# Designing a minibinder against a DnaD domain protein

The target is a DnaD domain protein from Sporosarcina, and the sequence shown may be just one domain of it.

Target sequence: MNEQEGTLIDYFESTEPIEMLVEIGGHSPLPADVKLINRLETLHGLTKPVINVLLQYVILSENGKIQQTSVLSMASHLEMNNIKTAQQAFEFFKTQHALKKKWTEKNLREQGGKDLRLFTSDETYKKFTEILQHNGHTNLDDGFQSLVNQAYKEYIEIEQNSPEASLVKKH

The site is mostly helical, mixing aromatic and aliphatic side chains with charged ones. The binder has 70 residues and two helices, the second lying along the site.

Starting binder: SLRNMSLADLEERLRSVQARIDSVERRIRDAKDAGDGDDDEEIVDALEDILFVLEMAYSALVYLIRYASQ

Co-folded model of the target and the binder:
């Protein structure tokens, strides 16, 4: 409980939502971004600190993307629960995130998912986390799966472009 | 405020947050492996709350660092 939570709450309470979107996107505000923020403030009655927490949570939970349907759905839930402060929004999403993680784990296990525990060199771990940071992944499990999927795609493309592989399959 | 921090300070904080995430994730796994019953569930829930704070901090820092690096 802790200095880090207080630092985050202060960040959310002191930041303009349009500034946060600029920082996330790395470019000047898009007209759609301005419209989204205005809609959240005027139609859903959300405060600026609550909007900031919402946007950051969507980024966290949606693998670095702000999807408008997700934002608007969550905005409705915040409105229905009378969430007014960054602290209140933070606690609300803390609960929602925990439920989503439990649901995701359950679904993966039902589909035959595996729990991997890996030991690696410090150098390899640093490379892995550097790649994940660059790609905007905040969760090691999601990052691992993304990396494997990308490598597998490249592998399949090589196999499909090999004349020898085509001839073997026909035989 | 995080917005006023230098790039070097942001990067150092990100490394600290990452190390804490790794530690908390290990503690959660250990608690799940060792435990059963209500007491273990409360410990895991408390650790998951800490993890959420760290994950939100990590995400905010990643984007602030990228923006500062442009």
């Amino acid at each position: 409980m802790n200095e880090q939570e207080g630092t985050l709450i202060d960040y959310f309470e002191s930041t303009e939502p349009i500034e946060m979107l600029v920082e996330i996107g790395g470019h000047s505000p898009l007209p759609a971004d301005v419209k989204l923020i205005n809609r959240l403030e005027t139609l859903h009655g959300l405060t600026k600190p609550v909007i900031n927490v919402l946007l950051q949570y969507v980024i966290l939970s949606e693998n670095g993307k702000i999807q408008q349907t997700s934002v608007l759905s969550m905005a409705s839930h915040l409105e229905m629960n009378n969430i007014k402060t960054a602290q209140q929004a933070f606690e609300f999403f803390k609960t929602q995130h925990a439920l989503k993680k439990k649901w995701t784990e359950k679904n993966l296990r039902e589909q035959g998912g595996k729990d991997l525990r890996l030991f690696t060199s410090d150098e390899t771990y640093k490379k892995f986390t550097e790649i994940l940071q660059h790609n905007g992944h905040t969760n090691l499990d999601d990052g691992f799966q993304s990396l494997v999927n990308q490598a597998y795609k490249e592998y399949i493309e090589i196999e499909q472009n090999s004349p020898e592989a085509s001839l073997v399959k026909k035989h | 405020s995080l917005r006023n921090m230098s790039l070097a300070d942001l990067e150092e904080r990100l490394r600290s947050v990452q190390a804490r995430i790794d530690s908390v994730e290990r503690r959660i796994r250990d608690a799940k492996d060792a435990g059963d019953g209500d007491d273990d569930e409360e410990i895991v829930d408390a650790l998951e709350d800490i993890l959420f704070v760290l994950e939100m901090a990590y995400s905010a820092l990643v984007y602030l660092i990228r923006y500062a690096s442009q």

All structures and binding effects described here are computed, and none is measured. Each step mutates the current lead, meaning the best design so far, and is compared with it.

## The binder's N-terminal loop and the interface rim

Binder Leu2, in the N-terminal loop, rests on target Thr7 and Tyr11, while Leu51, in the second helix, grazes target Lys101. Is Leu2→Gln with Leu51→Ile predicted to improve binding, or is it a liability?

It's a large liability, and the variant cannot be placed reliably on the target. Polar glutamine may suit the Tyr11 ring poorly, or β-branched isoleucine may strain the helix, but neither mutation is tested alone.

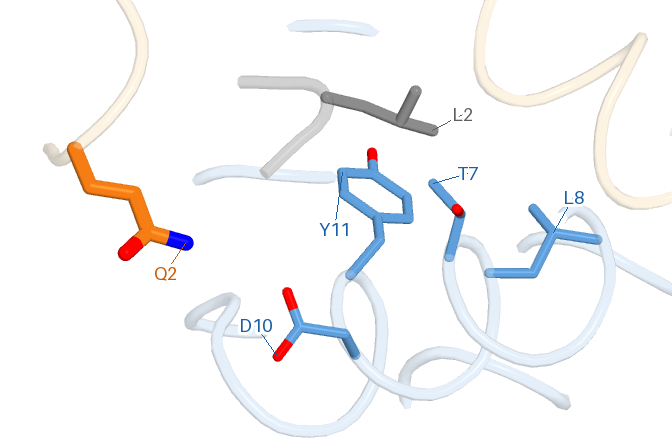
Leu2→Gln near target Thr7, Leu8, Asp10 and Tyr11, with the variant laid onto the earlier pose, the old side chain gray, the new one orange and target residues blue. Dashes in these pictures mark polar contacts in a single prediction; the discussion ignores those that don't recur across predictions.

Binder Leu14, in the first helix, contacts target Gln133, and Tyr58, in the second, contacts target Thr138. Which is predicted to bind more tightly, the Leu14→Tyr, Tyr58→His variant or the current lead?

Neither; they look equivalent, so the lead stays. Tyr14 still meets Gln133, His58 only brushes Thr138, and salt bridges to target Arg117 and Lys102 appear elsewhere. This edge seems tolerant of changes in size.

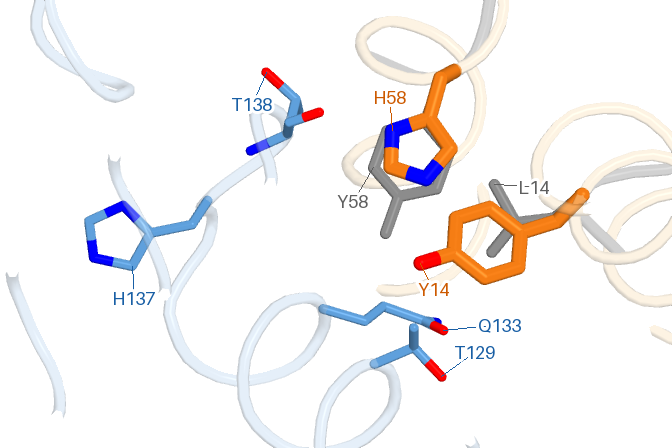
Leu14→Tyr and Tyr58→His beside target Thr129, Gln133, His137 and Thr138.

Binder Arg66, late in the second helix, hydrogen-bonds to the backbone of target His134. Is Arg66→Thr expected to give a stronger binder, a weaker binder or no change?

A weaker binder, and it is dropped. Thr66 makes no lasting contact, probably because it is too short to reach that backbone.

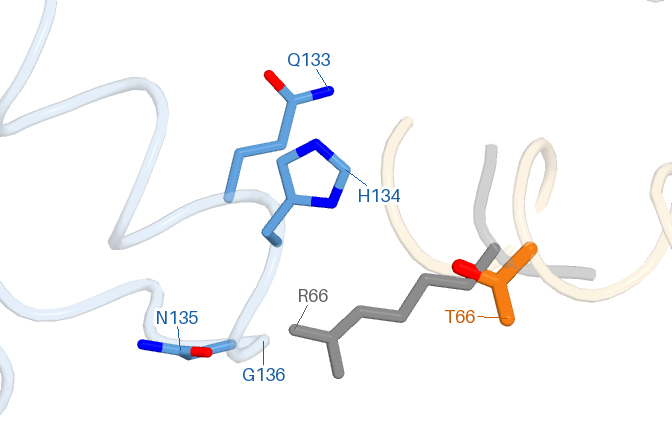
Arg66→Thr near target Gln133, His134, Asn135 and Gly136.

Binder Asp33, in the first helix, forms a salt bridge with target Arg117. Leu64, in the second, lies against target Tyr11 and Glu23. Do Asp33→Gly and Leu64→Met enhance predicted binding?

No, it is greatly diminished, and the lead stands. Gly33 loses the bridge, and Met64 shifts to target Ile24. The lost charge pair, glycine's flexibility or the departure from Tyr11 could each contribute.

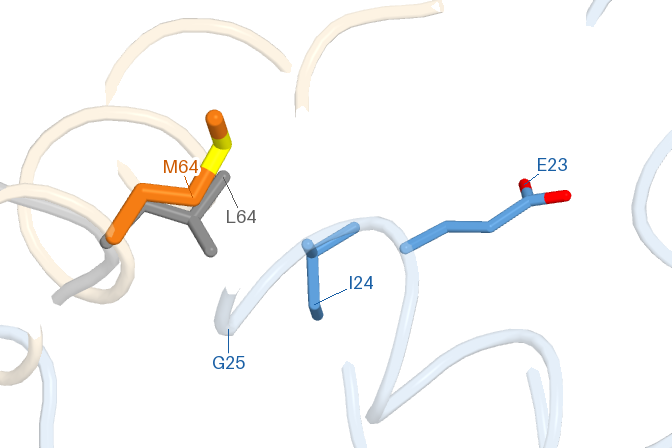
Leu64→Met near target Glu23, Ile24 and Gly25, with the old binder laid onto the new pose.

## The aromatic pocket and the surface around target Tyr11

Binder Ser1 lightly touches target Asp10, Tyr11 and Ser14. Phe52, midway along the second helix, sits in a pocket of target Tyr57, Phe90, Phe93, Lys94 and His97. Would the model class Ser1→Ala with Phe52→Met as affinity-enhancing, affinity-reducing or neutral?

Strongly affinity-reducing, with no trustworthy pose, so the pair is discarded. Losing a ring from an aromatic pocket is the likelier cause, although Ser1 changes too.

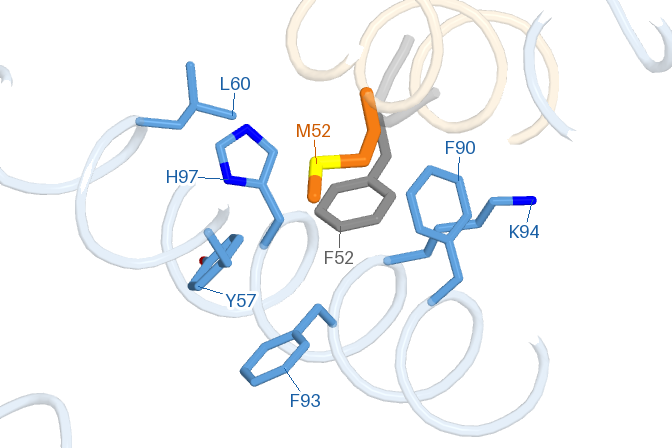
Phe52→Met among target Tyr57, Leu60, Phe90, Phe93, Lys94 and His97.

Take the same pocket residue on its own. Does binder Phe52→Leu improve predicted binding, or is it a liability?

It's a large liability, and Phe52 stays. Leucine keeps target Tyr57, Lys94 and His97 but loses Phe90 and Phe93. Hydrophobicity alone seems insufficient: the pocket probably needs the reach and flat face of a ring.

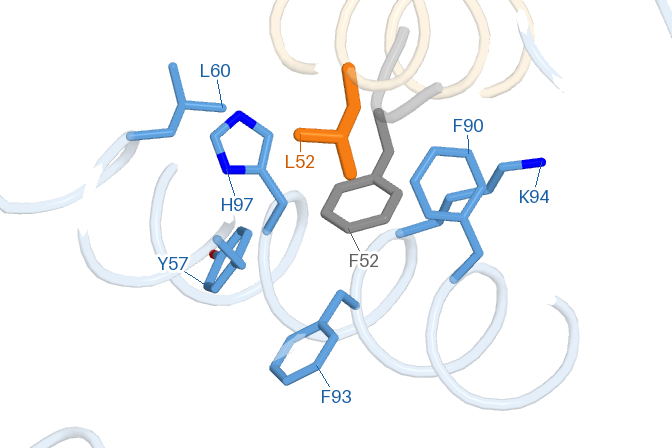
Phe52→Leu among target Tyr57, Leu60, Phe90, Phe93, Lys94 and His97.

Binder Arg3, in the N-terminal loop, lies along target Tyr11 and Thr15 and forms salt bridges with Glu19 and Glu23. Which should bind more tightly in the model, Arg3→Leu or the current lead?

The lead, by a wide margin. Leu3 retains only Tyr11. Arginine apparently does two jobs, covering the ring with its stem and pairing its charged tip with the glutamates, and leucine can do only the first.

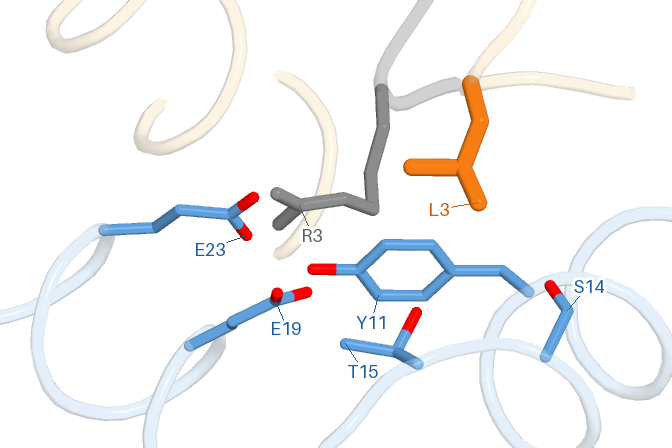
Arg3→Leu beside target Tyr11, Ser14, Thr15, Glu19 and Glu23.

Binder Ala60, in the second helix, just reaches target Leu8, Tyr11 and Gln56. Sort Ala60→Val by its prediction: stronger binder, weaker binder or no change?

Stronger binder, and it becomes the current lead. Val60 fits against all of those residues and also reaches target Phe12. Its extra methyl groups probably fill a hydrophobic hollow that alanine leaves partly empty.

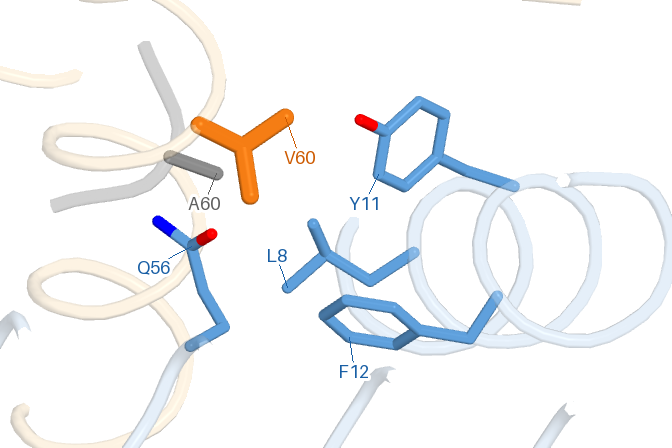
Ala60→Val against target Leu8, Tyr11, Phe12 and Gln56.

Binder Val60 now occupies that hollow, while Asp45, earlier in the same helix, pairs with target Lys102. Is computed binding enhanced by Asp45→Asn with Val60→His?

No, it is sharply diminished, and Val60 stays. Asn45 loses the salt bridge, and His60 keeps Leu8, Tyr11 and Gln56 but loses Phe12. A polar ring may fit the hollow badly, though the missing charge could matter as well.

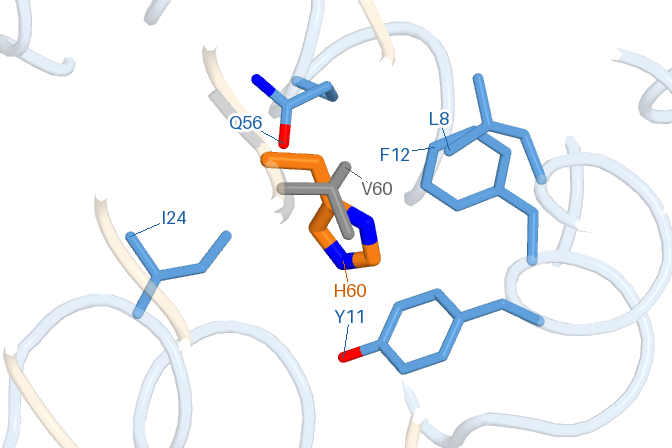
Val60→His near target Leu8, Tyr11, Phe12, Ile24 and Gln56.

## Along the binder's second helix

Binder Val53 touches target Gln4, Glu5 and Phe90, and Tyr58 now rests on target Gln133. Is Val53→Thr with Tyr58→His predicted to be affinity-enhancing, affinity-reducing or neutral?

Affinity-enhancing, so both mutations join the current lead. Thr53 keeps valine's neighbors, His58 skims target Thr138, and binder Glu55 loses its hydrogen bond to target His97. These contacts don't explain the gain. Threonine's hydroxyl may suit the polar Gln4 and Glu5, but neither mutation is isolated.

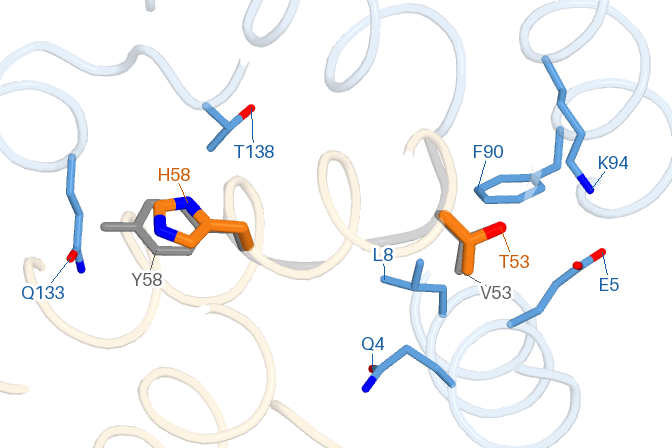
Val53→Thr and Tyr58→His with target Gln4, Glu5, Leu8, Phe90, Lys94, Gln133 and Thr138.

Binder Ser59 hydrogen-bonds to target Gln56. Would Ser59→Arg improve modelled binding, or be a liability?

It's a liability, and serine stays. Arg59 leans on target Ile59 and Leu60, and the hydrogen bond disappears. A long, charged side chain against hydrophobic residues seems a poor trade for a short polar link.

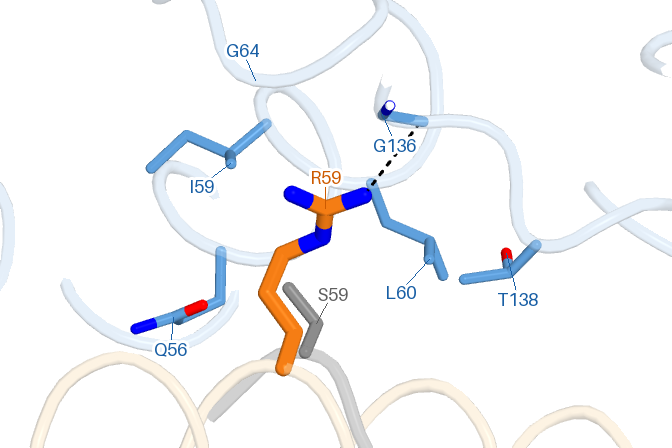
Ser59→Arg near target Gln56, Ile59, Leu60, Gly64, Gly136 and Thr138.

Binder Arg13, in the first helix, now grazes target Gln4 and Thr7, while Ala57 sits against target Gln4 and Leu8. Which has the tighter predicted binding, Arg13→Tyr with Ala57→Leu or the current lead?

Neither, so the lead is kept. Tyr13 stays marginal, and Leu57 meets the same residues as alanine. The added bulk seems to find nothing new to cover.

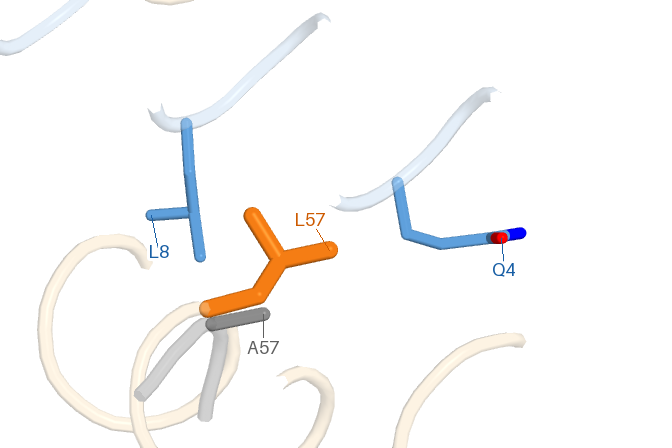
Ala57→Leu beside target Gln4 and Leu8.

Binder Tyr63 lies on target Ile24 and Ile59, and Ala57 on target Gln4 and Leu8. Is Ala57→Leu with Tyr63→Gln computed to give a stronger binder, a weaker binder or no change?

No real change, and neither is adopted. Leu57 keeps its neighbors. Gln63 holds Ile24, gives up Ile59 and hydrogen-bonds to target Gln56, perhaps offsetting the lost packing.

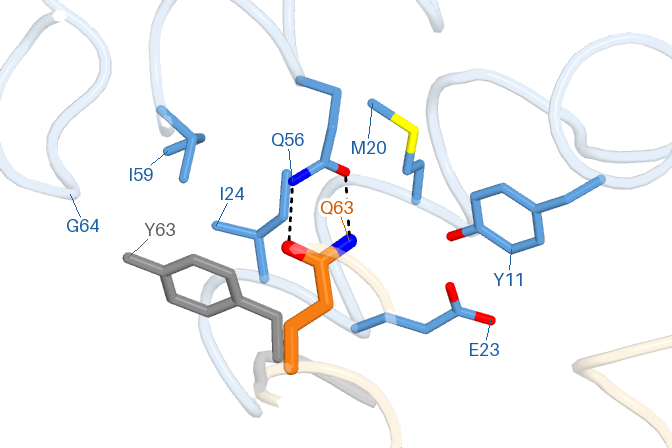
Tyr63→Gln among target Tyr11, Met20, Glu23, Ile24, Gln56, Ile59 and Gly64.

## The first helix and the central face

Binder Glu25, in the first helix, touches target Leu140. Does Ala in its place, Glu25→Ala, enhance predicted binding?

No, it is essentially unaltered, and the lead remains. Ala25 loses the contact, suggesting that a glutamate resting on this leucine contributes little.

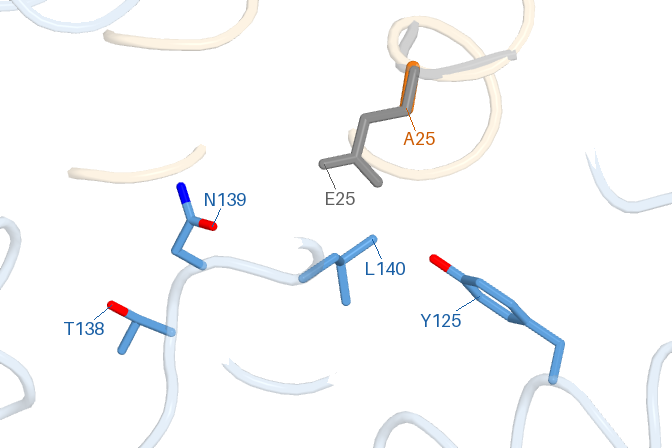
Glu25→Ala near target Tyr125, Thr138, Asn139 and Leu140.

Binder Phe52 fills the aromatic pocket, while Leu54 has no regular partner on the target. Is Phe52→Leu with Leu54→Ser predicted to be affinity-enhancing, affinity-reducing or neutral?

Affinity-reducing, so it is set aside. Leu52 again loses target Phe90 and Phe93, while Ser54 hydrogen-bonds to target Gln4. That bond might soften the loss, but the lead has also changed since Phe52→Leu was tried alone.

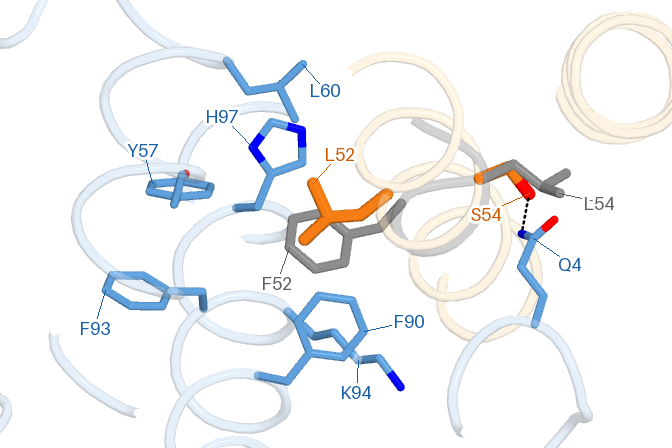
Phe52→Leu and Leu54→Ser with target Gln4, Tyr57, Leu60, Phe90, Phe93, Lys94 and His97.

Binder Ala57 still faces target Gln4 and Leu8. Does Ala57→Leu by itself improve computed binding, or is it a liability?

Neither; it's neutral, and alanine stays. Leu57 touches the same residues, while binder Val60 loses target Phe12 and Leu64 regains target Glu23. This spot seems to accept bulk without rewarding it.

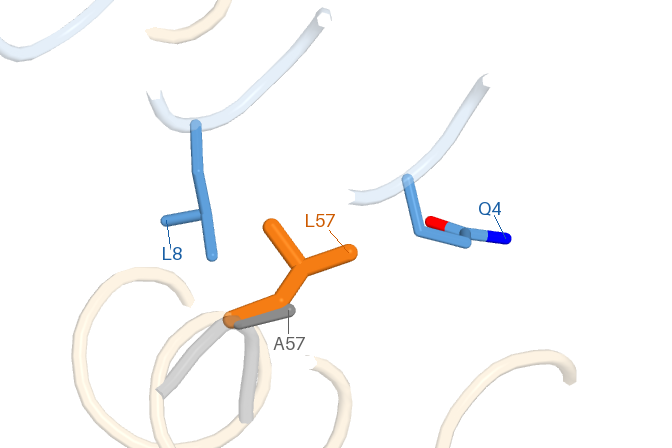
Ala57→Leu against target Gln4 and Leu8.

Binder Ile50, in the second helix, has no persistent target contact, and Tyr63 covers target Ile24 and Ile59. Which is expected to bind more tightly, Ile50→Thr with Tyr63→Gln or the current lead?

Neither; they look alike, and the lead is unchanged. Thr50 picks up target Met1. Gln63 leaves both isoleucines but again hydrogen-bonds to target Gln56, so a polar link may substitute for packing here.

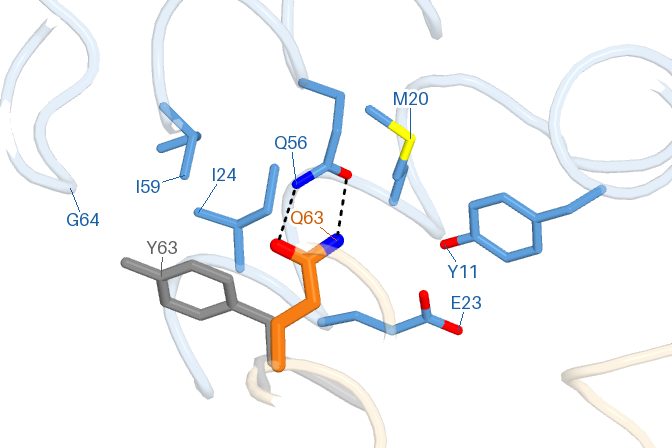
Tyr63→Gln near target Tyr11, Met20, Glu23, Ile24, Gln56, Ile59 and Gly64.

Binder Phe52 contacts target Tyr57, Phe90, Phe93, Lys94 and His97. Where does the prediction put Phe52→Val: stronger binder, weaker binder or no change?

A much weaker binder, and it is rejected. Val52 reaches only Lys94 and His97, losing Tyr57 as well as the phenylalanines. It probably leaves much of the pocket empty.

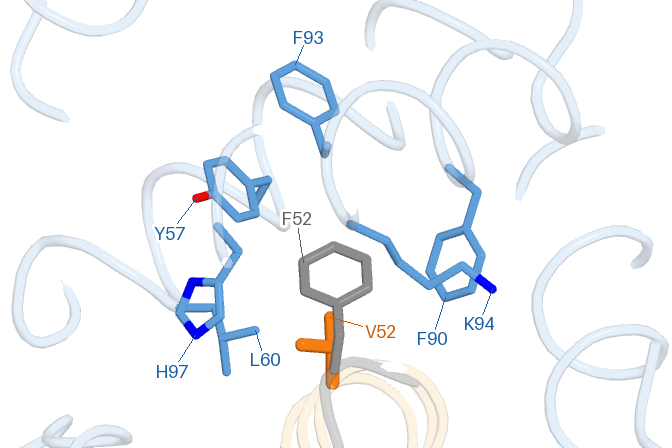
Phe52→Val among target Tyr57, Leu60, Phe90, Phe93, Lys94 and His97.

## What this target wants from a binder

The best design overall carries Val53→Thr, Tyr58→His and Ala60→Val. It is predicted to bind better than the starting design, with a confidently modelled interface.

Final binder: SLRNMSLADLEERLRSVQARIDSVERRIRDAKDAGDGDDDEEIVDALEDILFTLEMAHSVLVYLIRYASQ

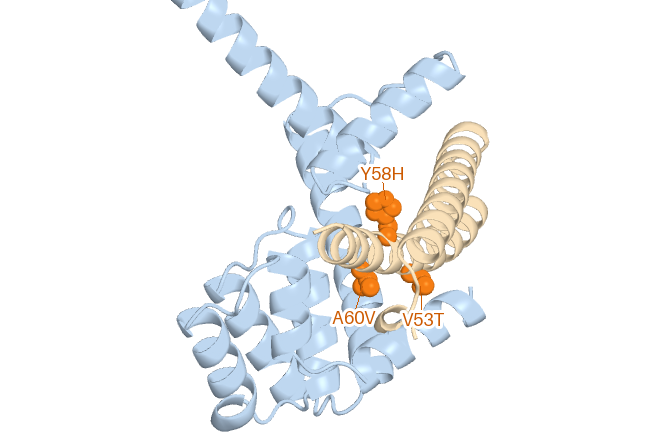
The whole final complex, with the target pale blue, the binder pale orange and side chains that differ from the start as orange spheres.

The predictions favor a core built on the binder's second helix. Phenylalanine at 52 fills the pocket around target Tyr57, Phe90 and Phe93, and every variant with methionine, leucine or valine there fares worse. Position 60 favors a compact hydrophobe, valine, reaching target Leu8, Tyr11 and Phe12. Between them, binder Met56 covers target Phe12, Tyr57, Leu60 and Phe90, though it is never varied. Thr53 and His58 are favored as a pair.

Around that core, the predictions favor binder Arg3 for target Glu19 and Glu23, small polar Ser59 for target Gln56, and long Arg66, which in the starting design reaches the backbone of target His134. Binder Asp33 and Asp45 complement target Arg117 and Lys102. Keeping them, along with binder Leu2 and Leu64, is prudent, although the evidence comes only from paired mutations.

Binder positions 13, 14, 25, 50, 57 and 63 appear to tolerate the replacements tried. The predictions argue against shrinking the side chain at 52, removing the charge at 3, shortening 66 or placing a bulky charged residue at 59.